# Mutating an antibody Fv against a DUF3718 domain-containing protein

Target, a DUF3718 domain-containing protein from Alteromonadales: MKNILLALAITLLLSAYSAQSHAQNVALSLCEYVSVDDKSRLRSFLKTNKLKIRQIFDDVKCNGQNLVAFAGSNNAIKTGSLMLAKLPKATVEGLISTISSTELTAVAQKRING

Starting Fv, with heavy (HC) and light (LC) chains each numbered sequentially: VH: QVQLQQSGAELVKPGASVKLSCKASGYTFTEFDMYWVKQRPGQGLEWIGEIDPEDDETNFNEKFKSKATLTVDKSSSTAYMQLSSLTSEDSAVYYCTRGIFSDYWGQGTLVTVSA VL: DIQMTQSPASLSVSVGETVTITCRASENIYNKLAWYQQKQGKSPQLLVYAASRLGDGVPSRFSGSGSGTQYSLKINSLQSEDFGSYYCQHFSSLTVTFGGGTKLEIK

A model of the two together, with the target as the first chain:
């Protein structure tokens, strides 16, 4: 009984630790690819890790910004456009005021209207 | 592992067209854009354009917009570039390369336009 | 369009010397810059990406630096196999631009 409870607790702690490390590594990789506007590596990374932008978007910040706002700050139009195409229209409508790039704002507006 | 194998050298006459191929292996073809680059003998590198194999979207250097046509065949993992209305200015080595920060380049295809 | 001015156009140096090649952009390019080496008769090879990150398998004697409009490639302790041409490359959402190139010749 005592050894089984301890083993379960250790397993739960290790799982939580691993999940936190994976979430941090995912966020760092996404921020990196967006910062240099590497659309292909972003697309490959999401597919390889079986990630969907809409599922992780709210949990990822880059320098305190949402991923699309961060793309705008880095003039990262290719990665910003890829992400905007994958986000729900209501999510885009809620974040469009955070976009500093006029080109990326136009892409966001098209996403909302289309 | 990743390889880009380009088609062989071409000797063509002015006014003709040529279609160059770039066969990709060792990665998922639709995940990376394909870029095409021109290099005339003893000259620098010149970007022609790019194609996204997922949706066939292209972007071109304005200089080449009426010269080059880019296509892909997803079933064979092959990118193509057709050059039209060839002149001596089109005599060059043409490279394909994967993505914007890739160290995977094709071996190049020499095109010689000879009157 | 963004203009990329690469200098010098050619350079003749001895093995063991340190070389610096520069690339200037007409406006801020946000570190969207790479450096390539092309040996005679060969395809280009990536040296540095994102202005300062070393490509896989590239010797540590190569380094990239810079930000904004000014970027540099440095080669410490030049080796005989380093001769050839070097190109900077910038990209945007619509265009890709190569610098004019630097021909590095070994004395």
């Amino acid at each position: 009984m005592k050894n089984i409870l301890l083993a379960l607790a250790i397993t739960l702690l290790l799982s939580a630790y691993s999940a936190q490390s994976h979430a941090q590594n995912v966020a760092l990789s996404l921020c990196e690819y967006v910062s240099v506007d590497d659309k292909s590596r972003l697309r490959s990374f999401l597919k390889t890790n079986k990630l969907k932008i809409r599922q992780i978007f709210d949990d990822v910040k880059c320098n305190g910004q949402n991923l699309v706002a961060f793309a705008g700050s880095n003039n990262a139009i290719k990665t910003g456009s890829l992400m905007l195409a994958k986000l729900p229209k209501a999510t885009v409508e809620g974040l469009i005021s955070t976009i500093s790039s006029t080109e990326l704002t136009a892409v966001a507006q098209k996403r909302i209207n289309g | 592992q990743v390889q880009l194998q380009q088609s062989g050298a071409e000797l063509v006459k002015p006014g003709a067209s040529v279609k160059l191929s770039c066969k990709a292996s060792g990665y998922t073809f639709t995940e990376f854009d394909m870029y095409w680059v021109k290099q005339r003998p003893g000259q620098g590198l010149e970007w022609i354009g790019e194609i996204d194999p997922e949706d066939d979207e292209t972007n071109f250097n304005e200089k080449f917009k009426s010269k080059a046509t880019l296509t892909v065949d997803k079933s064979s993992s092959t990118a193509y570039m057709q050059l039209s209305s060839l002149t001596s200015e089109d005599s060059a080595v043409y490279y394909c390369t994967r993505g914007i920060f890739s160290d995977y380049w094709g071996q190049g295809t020499l095109v010689t336009v000879s009157a | 369009d963004i203009q990329m001015t690469q200098s010098p156009a050619s350079l003749s140096v001895s093995v063991g010397e340190t070389v610096t090649i520069t690339c200037r952009a007409s406006e801020n390019i946000y570190n969207k810059l790479a450096w390539y080496q092309q040996k005679q008769g060969k395809s280009p090879q990536l040296l540095v990406y994102a202005a300062s990150r070393l490509g896989d398998g590239v010797p540590s004697r190569f380094s990239g630096s810079g930000s904004g409009t000014q970027y540099s490639l440095k080669i410490n302790s030049l080796q005989s196999e380093d001769f050839g041409s070097y190109y900077c490359q910038h990209f945007s959402s619509l265009t890709v631009t190569f610098g004019g190139g630097t021909k590095l010749e070994i004395k």

All structures and binding effects here are computed predictions, not experimental measurements.

## Trial 1: LC S93H

First up is LC S93H, and predicted affinity for the target improves. In CDR-L3, serine only rests against target I77. Histidine keeps that contact, reaches target K78 and E103, and hydrogen bonds to E103, so its longer, polar side chain probably suits this patch. HC D33 also gains a salt bridge to target K78. This becomes the parent sequence.

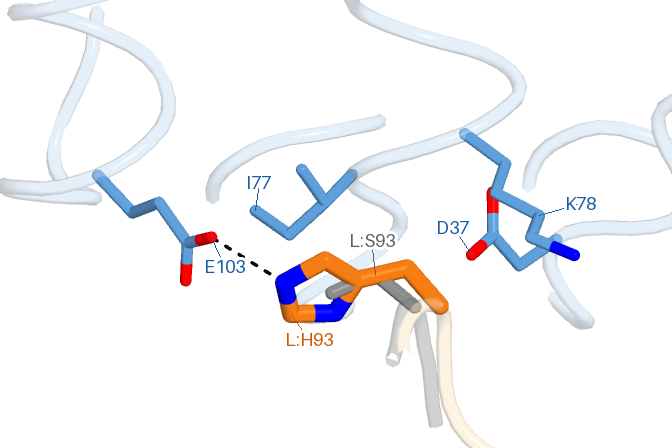
LC S93H beside target I77, K78 and E103, with the old side chain gray, the new one orange and target residues blue. Each close-up shows one of several predicted models, with close polar atoms joined by dashes; the text counts only contacts that most of the models share.

## Trial 2: HC F32G, HC D103E

According to the prediction, the HC F32G and D103E variant binds far worse than the parent sequence. HC F32 in CDR-H1 lies against target S40, R41 and S44, while HC D103 in CDR-H3 pairs with R41. Glycine removes the ring and glutamate lengthens the acid. The variant has no reliable docked structure, and either mutation could be responsible.

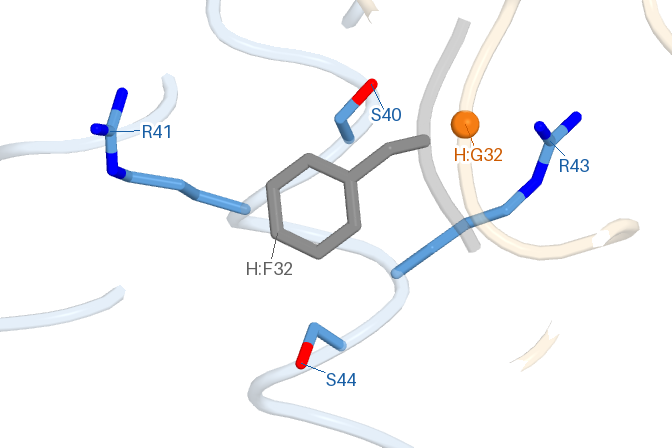
HC F32G with target S40, R41, R43 and S44.

## Trial 3: LC R53W

In the LC R53W variant, predicted recognition of the target about equals that of the parent sequence. Tryptophan in CDR-L2 still touches target E32 but gives up arginine's salt bridge to it, and HC I100 loses a backbone hydrogen bond to target R41. The charge pair seems dispensable, though arginine stays.

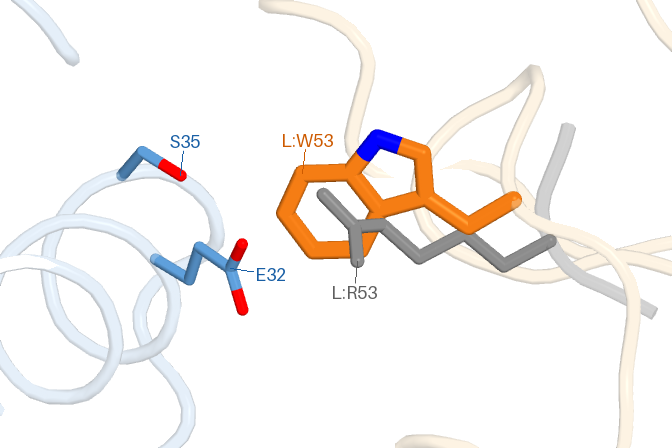
LC R53W with target E32 and S35.

## Trial 4: HC F32L

With HC F32L applied, binding is predicted to hold about steady. Leucine keeps only target R41 of the ring's three partners. HC E31 loses contacts with target R43 and K47, while HC D33 gains a hydrogen bond to target S40 and HC E57 a salt bridge to target K39. These shifts may cancel out. Phenylalanine is kept.

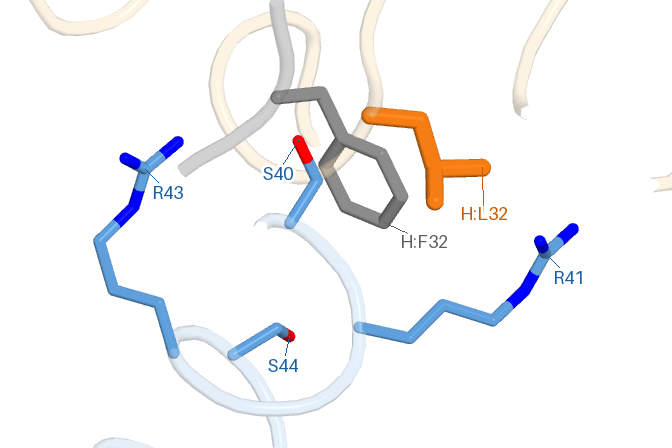
HC F32L with target S40, R41, R43 and S44.

## Trial 5: HC E31M, HC D33F, HC F101Y, LC N31K

The bottom line on HC E31M, D33F and F101Y with LC N31K is better predicted binding. In CDR-H1, HC M31 trades glutamate's hydrogen bond to target S44 and salt bridge to K47 for packing along R43, S44 and K47. HC F33 gives up salt bridges to target K39, R43 and K78 and lies against the two lysines instead. Both positions keep their backbone hydrogen bonds. Lysine and arginine have long hydrocarbon stems, which may explain why nonpolar partners fit.

In CDR-H3, HC Y101 adds hydrogen bonds to target V36 and R41 and a contact with D38. LC N31 only grazes target V36, and its replacement has no stable contact. No single mutation can take the credit, and all four enter the parent sequence.

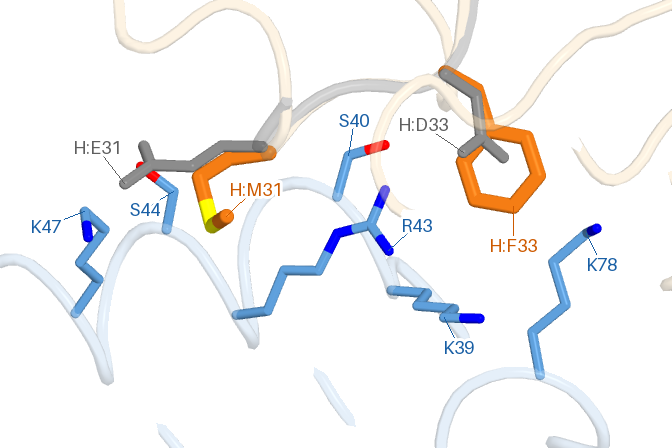
HC E31M and D33F with target K39, S40, R43, S44, K47 and K78.

## Trial 6: HC F33W

With HC F33W, the predicted hold on the target loosens drastically. Phenylalanine sits against target K39 and K78, with its backbone bonded to S40, whereas tryptophan yields no dependable pose. The larger double ring is probably too much for this space, so HC F33 stays.

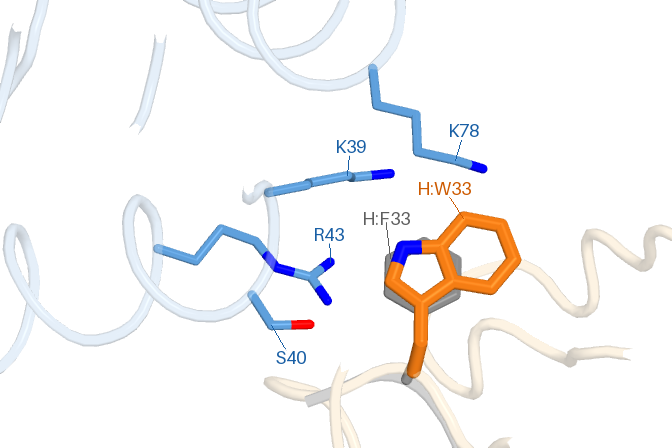
HC F33W with target K39, S40, R43 and K78.

## Trial 7: LC F91I

Next is LC F91I, and predicted affinity improves. Phenylalanine in CDR-L3 touches target D37, while isoleucine makes no lasting contact. LC K32 picks up target V36, and HC R98 no longer sits close to the like-charged target R41, but HC F32 loses R41 and LC H93 loses packing with target K78. The contacts do not clearly explain the gain. The mutation is carried forward.

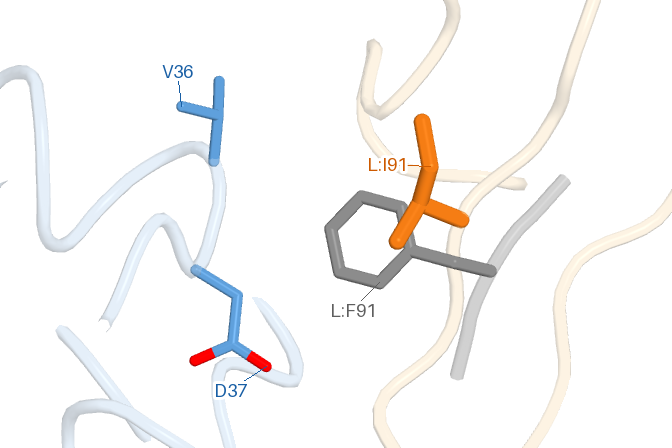
LC F91I with target V36 and D37.

## Trial 8: HC N59H, HC G99N

The HC N59H and G99N variant is predicted to bind better than the parent sequence. HC position 59 in CDR-H2 only brushes target K78, before and after. In CDR-H3, glycine offers just a backbone bond to target S40, whereas asparagine packs against S40 and hydrogen bonds to it and D38. A small amide plausibly suits these polar neighbors, although its effect is not isolated.

HC I100 regains its backbone bond to target R41 but leaves K39 and K78, HC Y101 loses its bond to target V36, and HC R98 is near target R41 again. Both mutations join the parent sequence.

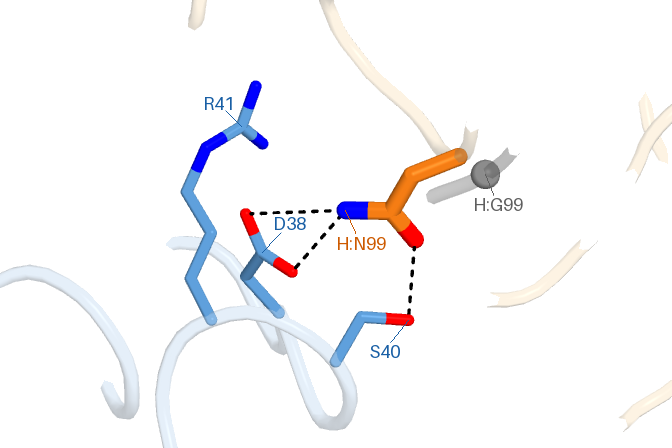
HC G99N with target D38, S40 and R41.

## Trial 9: HC D52Y, LC S92R

In the variant with HC D52Y and LC S92R, predicted recognition is far poorer than in the parent sequence. Tyrosine removes the CDR-H2 acid that bridges target K39 and R43. Arginine puts a positive charge in CDR-L3, where serine skims target K78. Either lost attraction or new repulsion could explain why no trustworthy complex emerges.

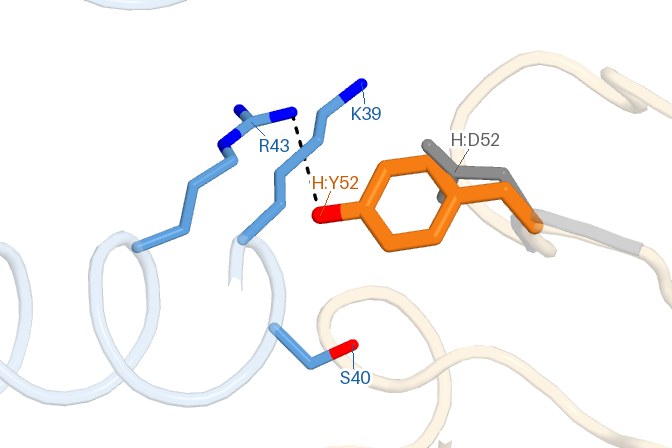
HC D52Y with target K39, S40 and R43.

## Trial 10: HC F32R, HC E50D, HC I100Q, HC Y101R

With HC F32R, E50D, I100Q and Y101R applied, predicted binding is sharply reduced, and no convincing pose remains. Two arginines replace rings that contact target R41, inviting repulsion. The acid paired with target K78 gets shorter, and the isoleucine against target D38 turns polar. Their effects cannot be separated, and none is kept.

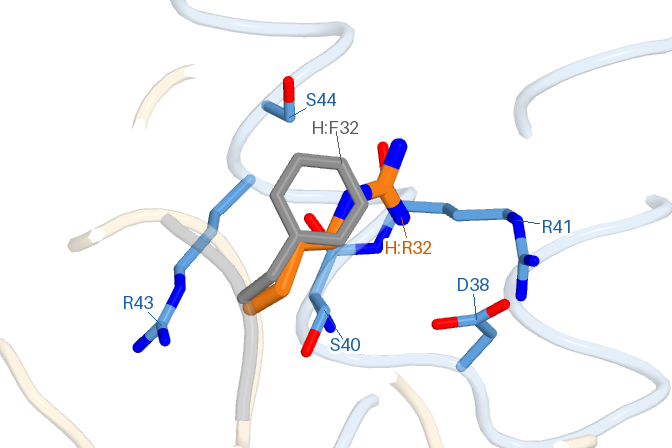
HC F32R, with the variant laid onto the parent's pose, beside target D38, S40, R41, R43 and S44.

## Trial 11: HC T30I

For HC T30I, the bottom line is essentially unaffected predicted binding. Both residues at this CDR-H1 position hydrogen bond to target R43 through their backbone, so the side chain likely matters little. Threonine stays.

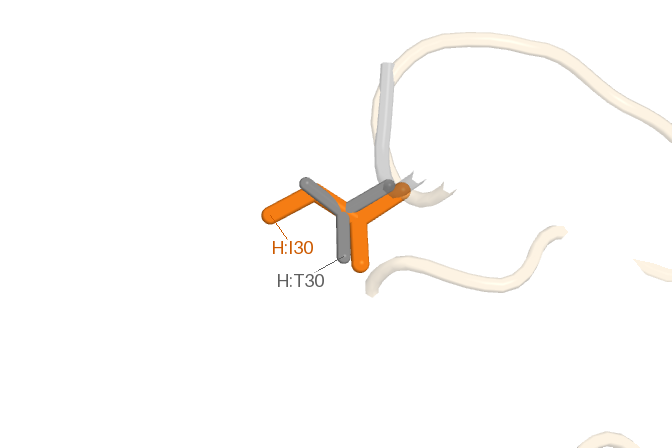
HC T30I, with no target residue close enough to be drawn.

## Trial 12: HC D52E, HC E54R, LC K32G, LC A50S

With HC D52E and E54R plus LC K32G and A50S, the modelled grip on the target weakens severely, leaving no reliable pose. The acid bridging target K39 and R43 lengthens, and a second acid facing R43 reverses charge. Glycine removes the CDR-L1 lysine that bonds to the backbone of target N74 and N75, while LC A50 only grazes target V36. The charge reversal and lost lysine are plausible causes, but neither is tested alone. The parent sequence stands.

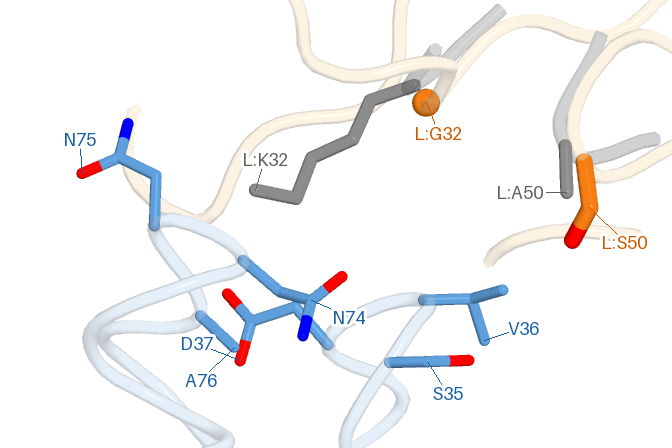
LC K32G and A50S, with the variant laid onto the parent's pose, beside target V36, N74 and N75.

## Trial 13: HC F32L, HC F33W, HC N99Y, LC Y30F

Here HC F32L, F33W and N99Y come with LC Y30F, and predicted affinity falls steeply, with no credible docking. HC F33W already does this alone in an earlier parent, where HC F32L would be less suspect given trial 4. HC N99Y also puts a bulky ring where the amide bonds to target D38 and S40, and LC Y30F removes a hydroxyl from the ring touching target N75. Their added cost is unknown, and all four are dropped.

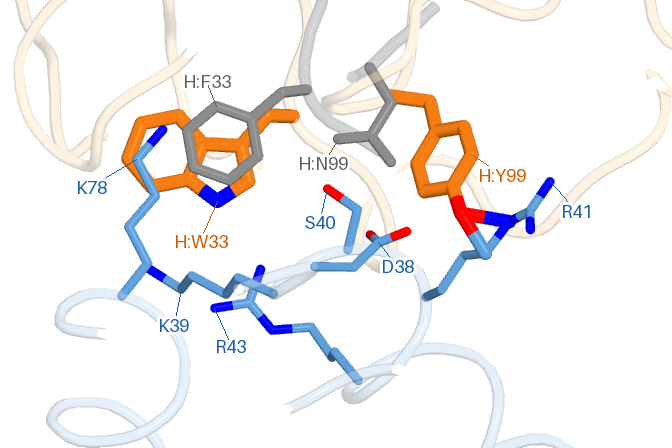
HC N99Y and F33W with target D38, K39, S40, R41, R43 and K78.

## Trial 14: LC H93K

According to the prediction, the LC H93K variant binds worse than the parent sequence. Lysine forms a salt bridge with target E103 and touches N75, but loses histidine's packing against I77 and backbone bond to K78. LC K32 gains a contact with target V36. Histidine's fit across the patch apparently counts for more than a full charge, so it stays.

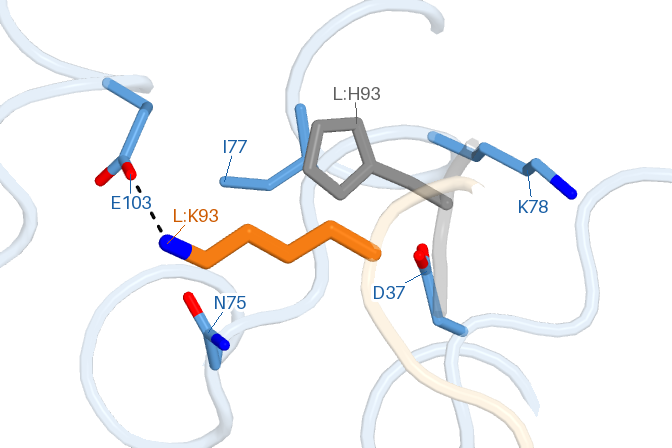
LC H93K with target N75, I77, K78 and E103.

## Trial 15: HC I100R

In the HC I100R variant, predicted recognition is poorer than in the parent sequence. Arginine keeps isoleucine's contacts with target D38 and R41, and adds packing against D37 and hydrogen bonds to the backbone of V36 and D37. However, LC K32 loses its bond to target N75. Burying a charge without a salt bridge may cost more than the new bonds repay. Isoleucine stays.

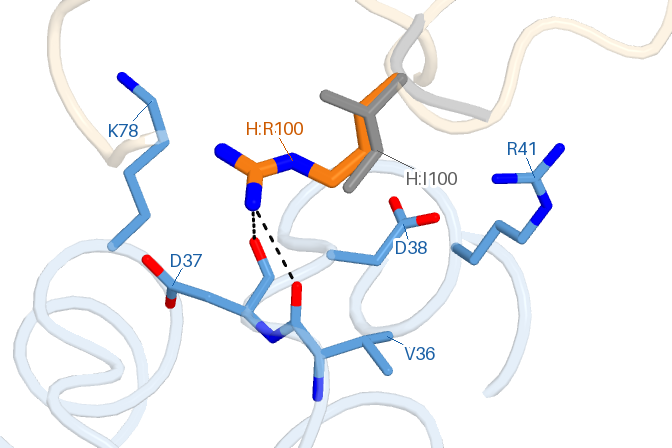
HC I100R with target V36, D37, D38 and R41.

## Trial 16: HC F32S, HC F33N, HC N99Y, LC Y30T

With HC F32S, F33N and N99Y plus LC Y30T, binding is expected to be greatly reduced. Small polar residues replace three rings that cover target S40, R41, S44, K39, K78 and N75, while tyrosine again displaces the HC N99 amide. No dependable pose results. Lost packing and crowding are both possible causes, and the parent sequence is unchanged.

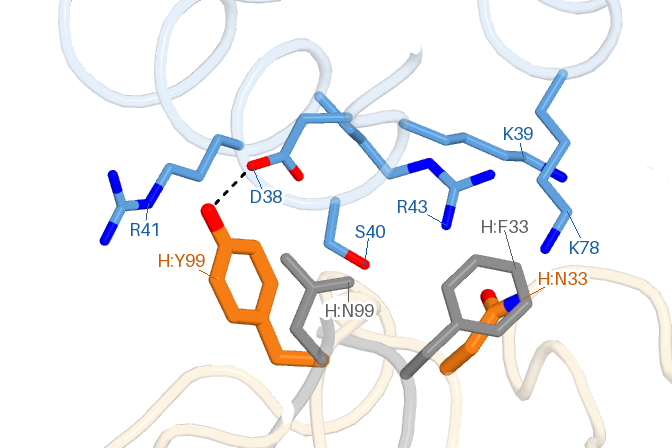
HC N99Y and F33N with target D38, K39, S40, R41, R43 and K78.

## Trial 17: HC E54W

The bottom line on HC E54W is about the same predicted binding. Tryptophan in CDR-H2 still lies against target R43 but forfeits the salt bridge. A ring against arginine may be a fair exchange, particularly with HC D52 nearby to balance the charge. Glutamate is retained.

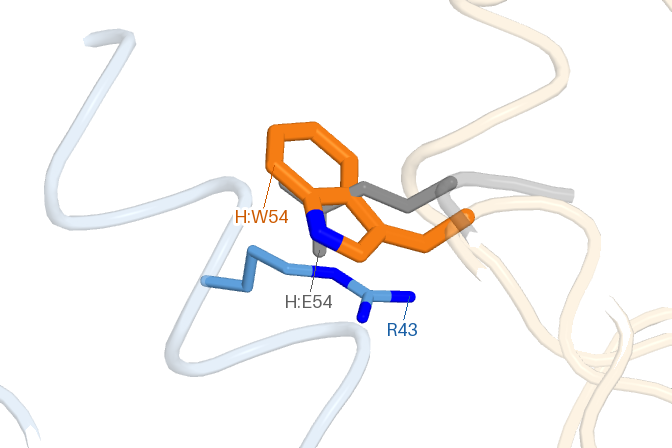
HC E54W with target R43.

## What this target wants from a binder

The best design comes from trial 8 and is predicted to bind far better than the start. It carries HC E31M, D33F, N59H, G99N and F101Y, with LC N31K, F91I and S93H.

Final sequence: VH: QVQLQQSGAELVKPGASVKLSCKASGYTFTMFFMYWVKQRPGQGLEWIGEIDPEDDETHFNEKFKSKATLTVDKSSSTAYMQLSSLTSEDSAVYYCTRNIYSDYWGQGTLVTVSA VL: DIQMTQSPASLSVSVGETVTITCRASENIYKKLAWYQQKQGKSPQLLVYAASRLGDGVPSRFSGSGSGTQYSLKINSLQSEDFGSYYCQHISHLTVTFGGGTKLEIK

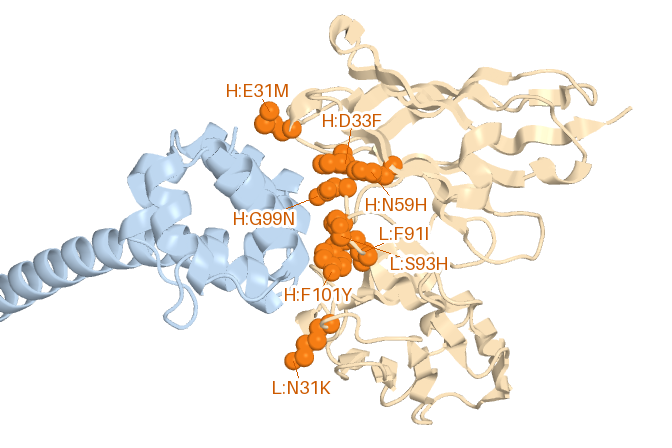
The final complex, with the target pale blue, the binder pale orange and side chains that differ from the start as orange spheres.

The predictions favor nonpolar HC M31, F32 and F33 against the target's K39 to K47 helical stretch and K78, with acids at HC 50 and 52 pairing with its basic residues. Over target V36 to R41, they favor a small amide at HC 99, isoleucine over arginine at HC 100, and tyrosine at HC 101. Several of these preferences rest on combined mutations.

On the light chain, the models favor histidine at LC 93 against target I77 and E103, and isoleucine over phenylalanine at LC 91. They retain LC Y30 and K32 by target N74 and N75. HC 30, HC 54 and LC 53 each tolerate the hydrophobic replacement tried.

The clearest predicted liability is tryptophan at HC 33, followed by lysine at LC 93 and arginine at HC 100. Combined mutations also caution against tiny or charged residues at HC 32, tyrosine at HC 99, and new positive charges facing the target's lysines and arginines.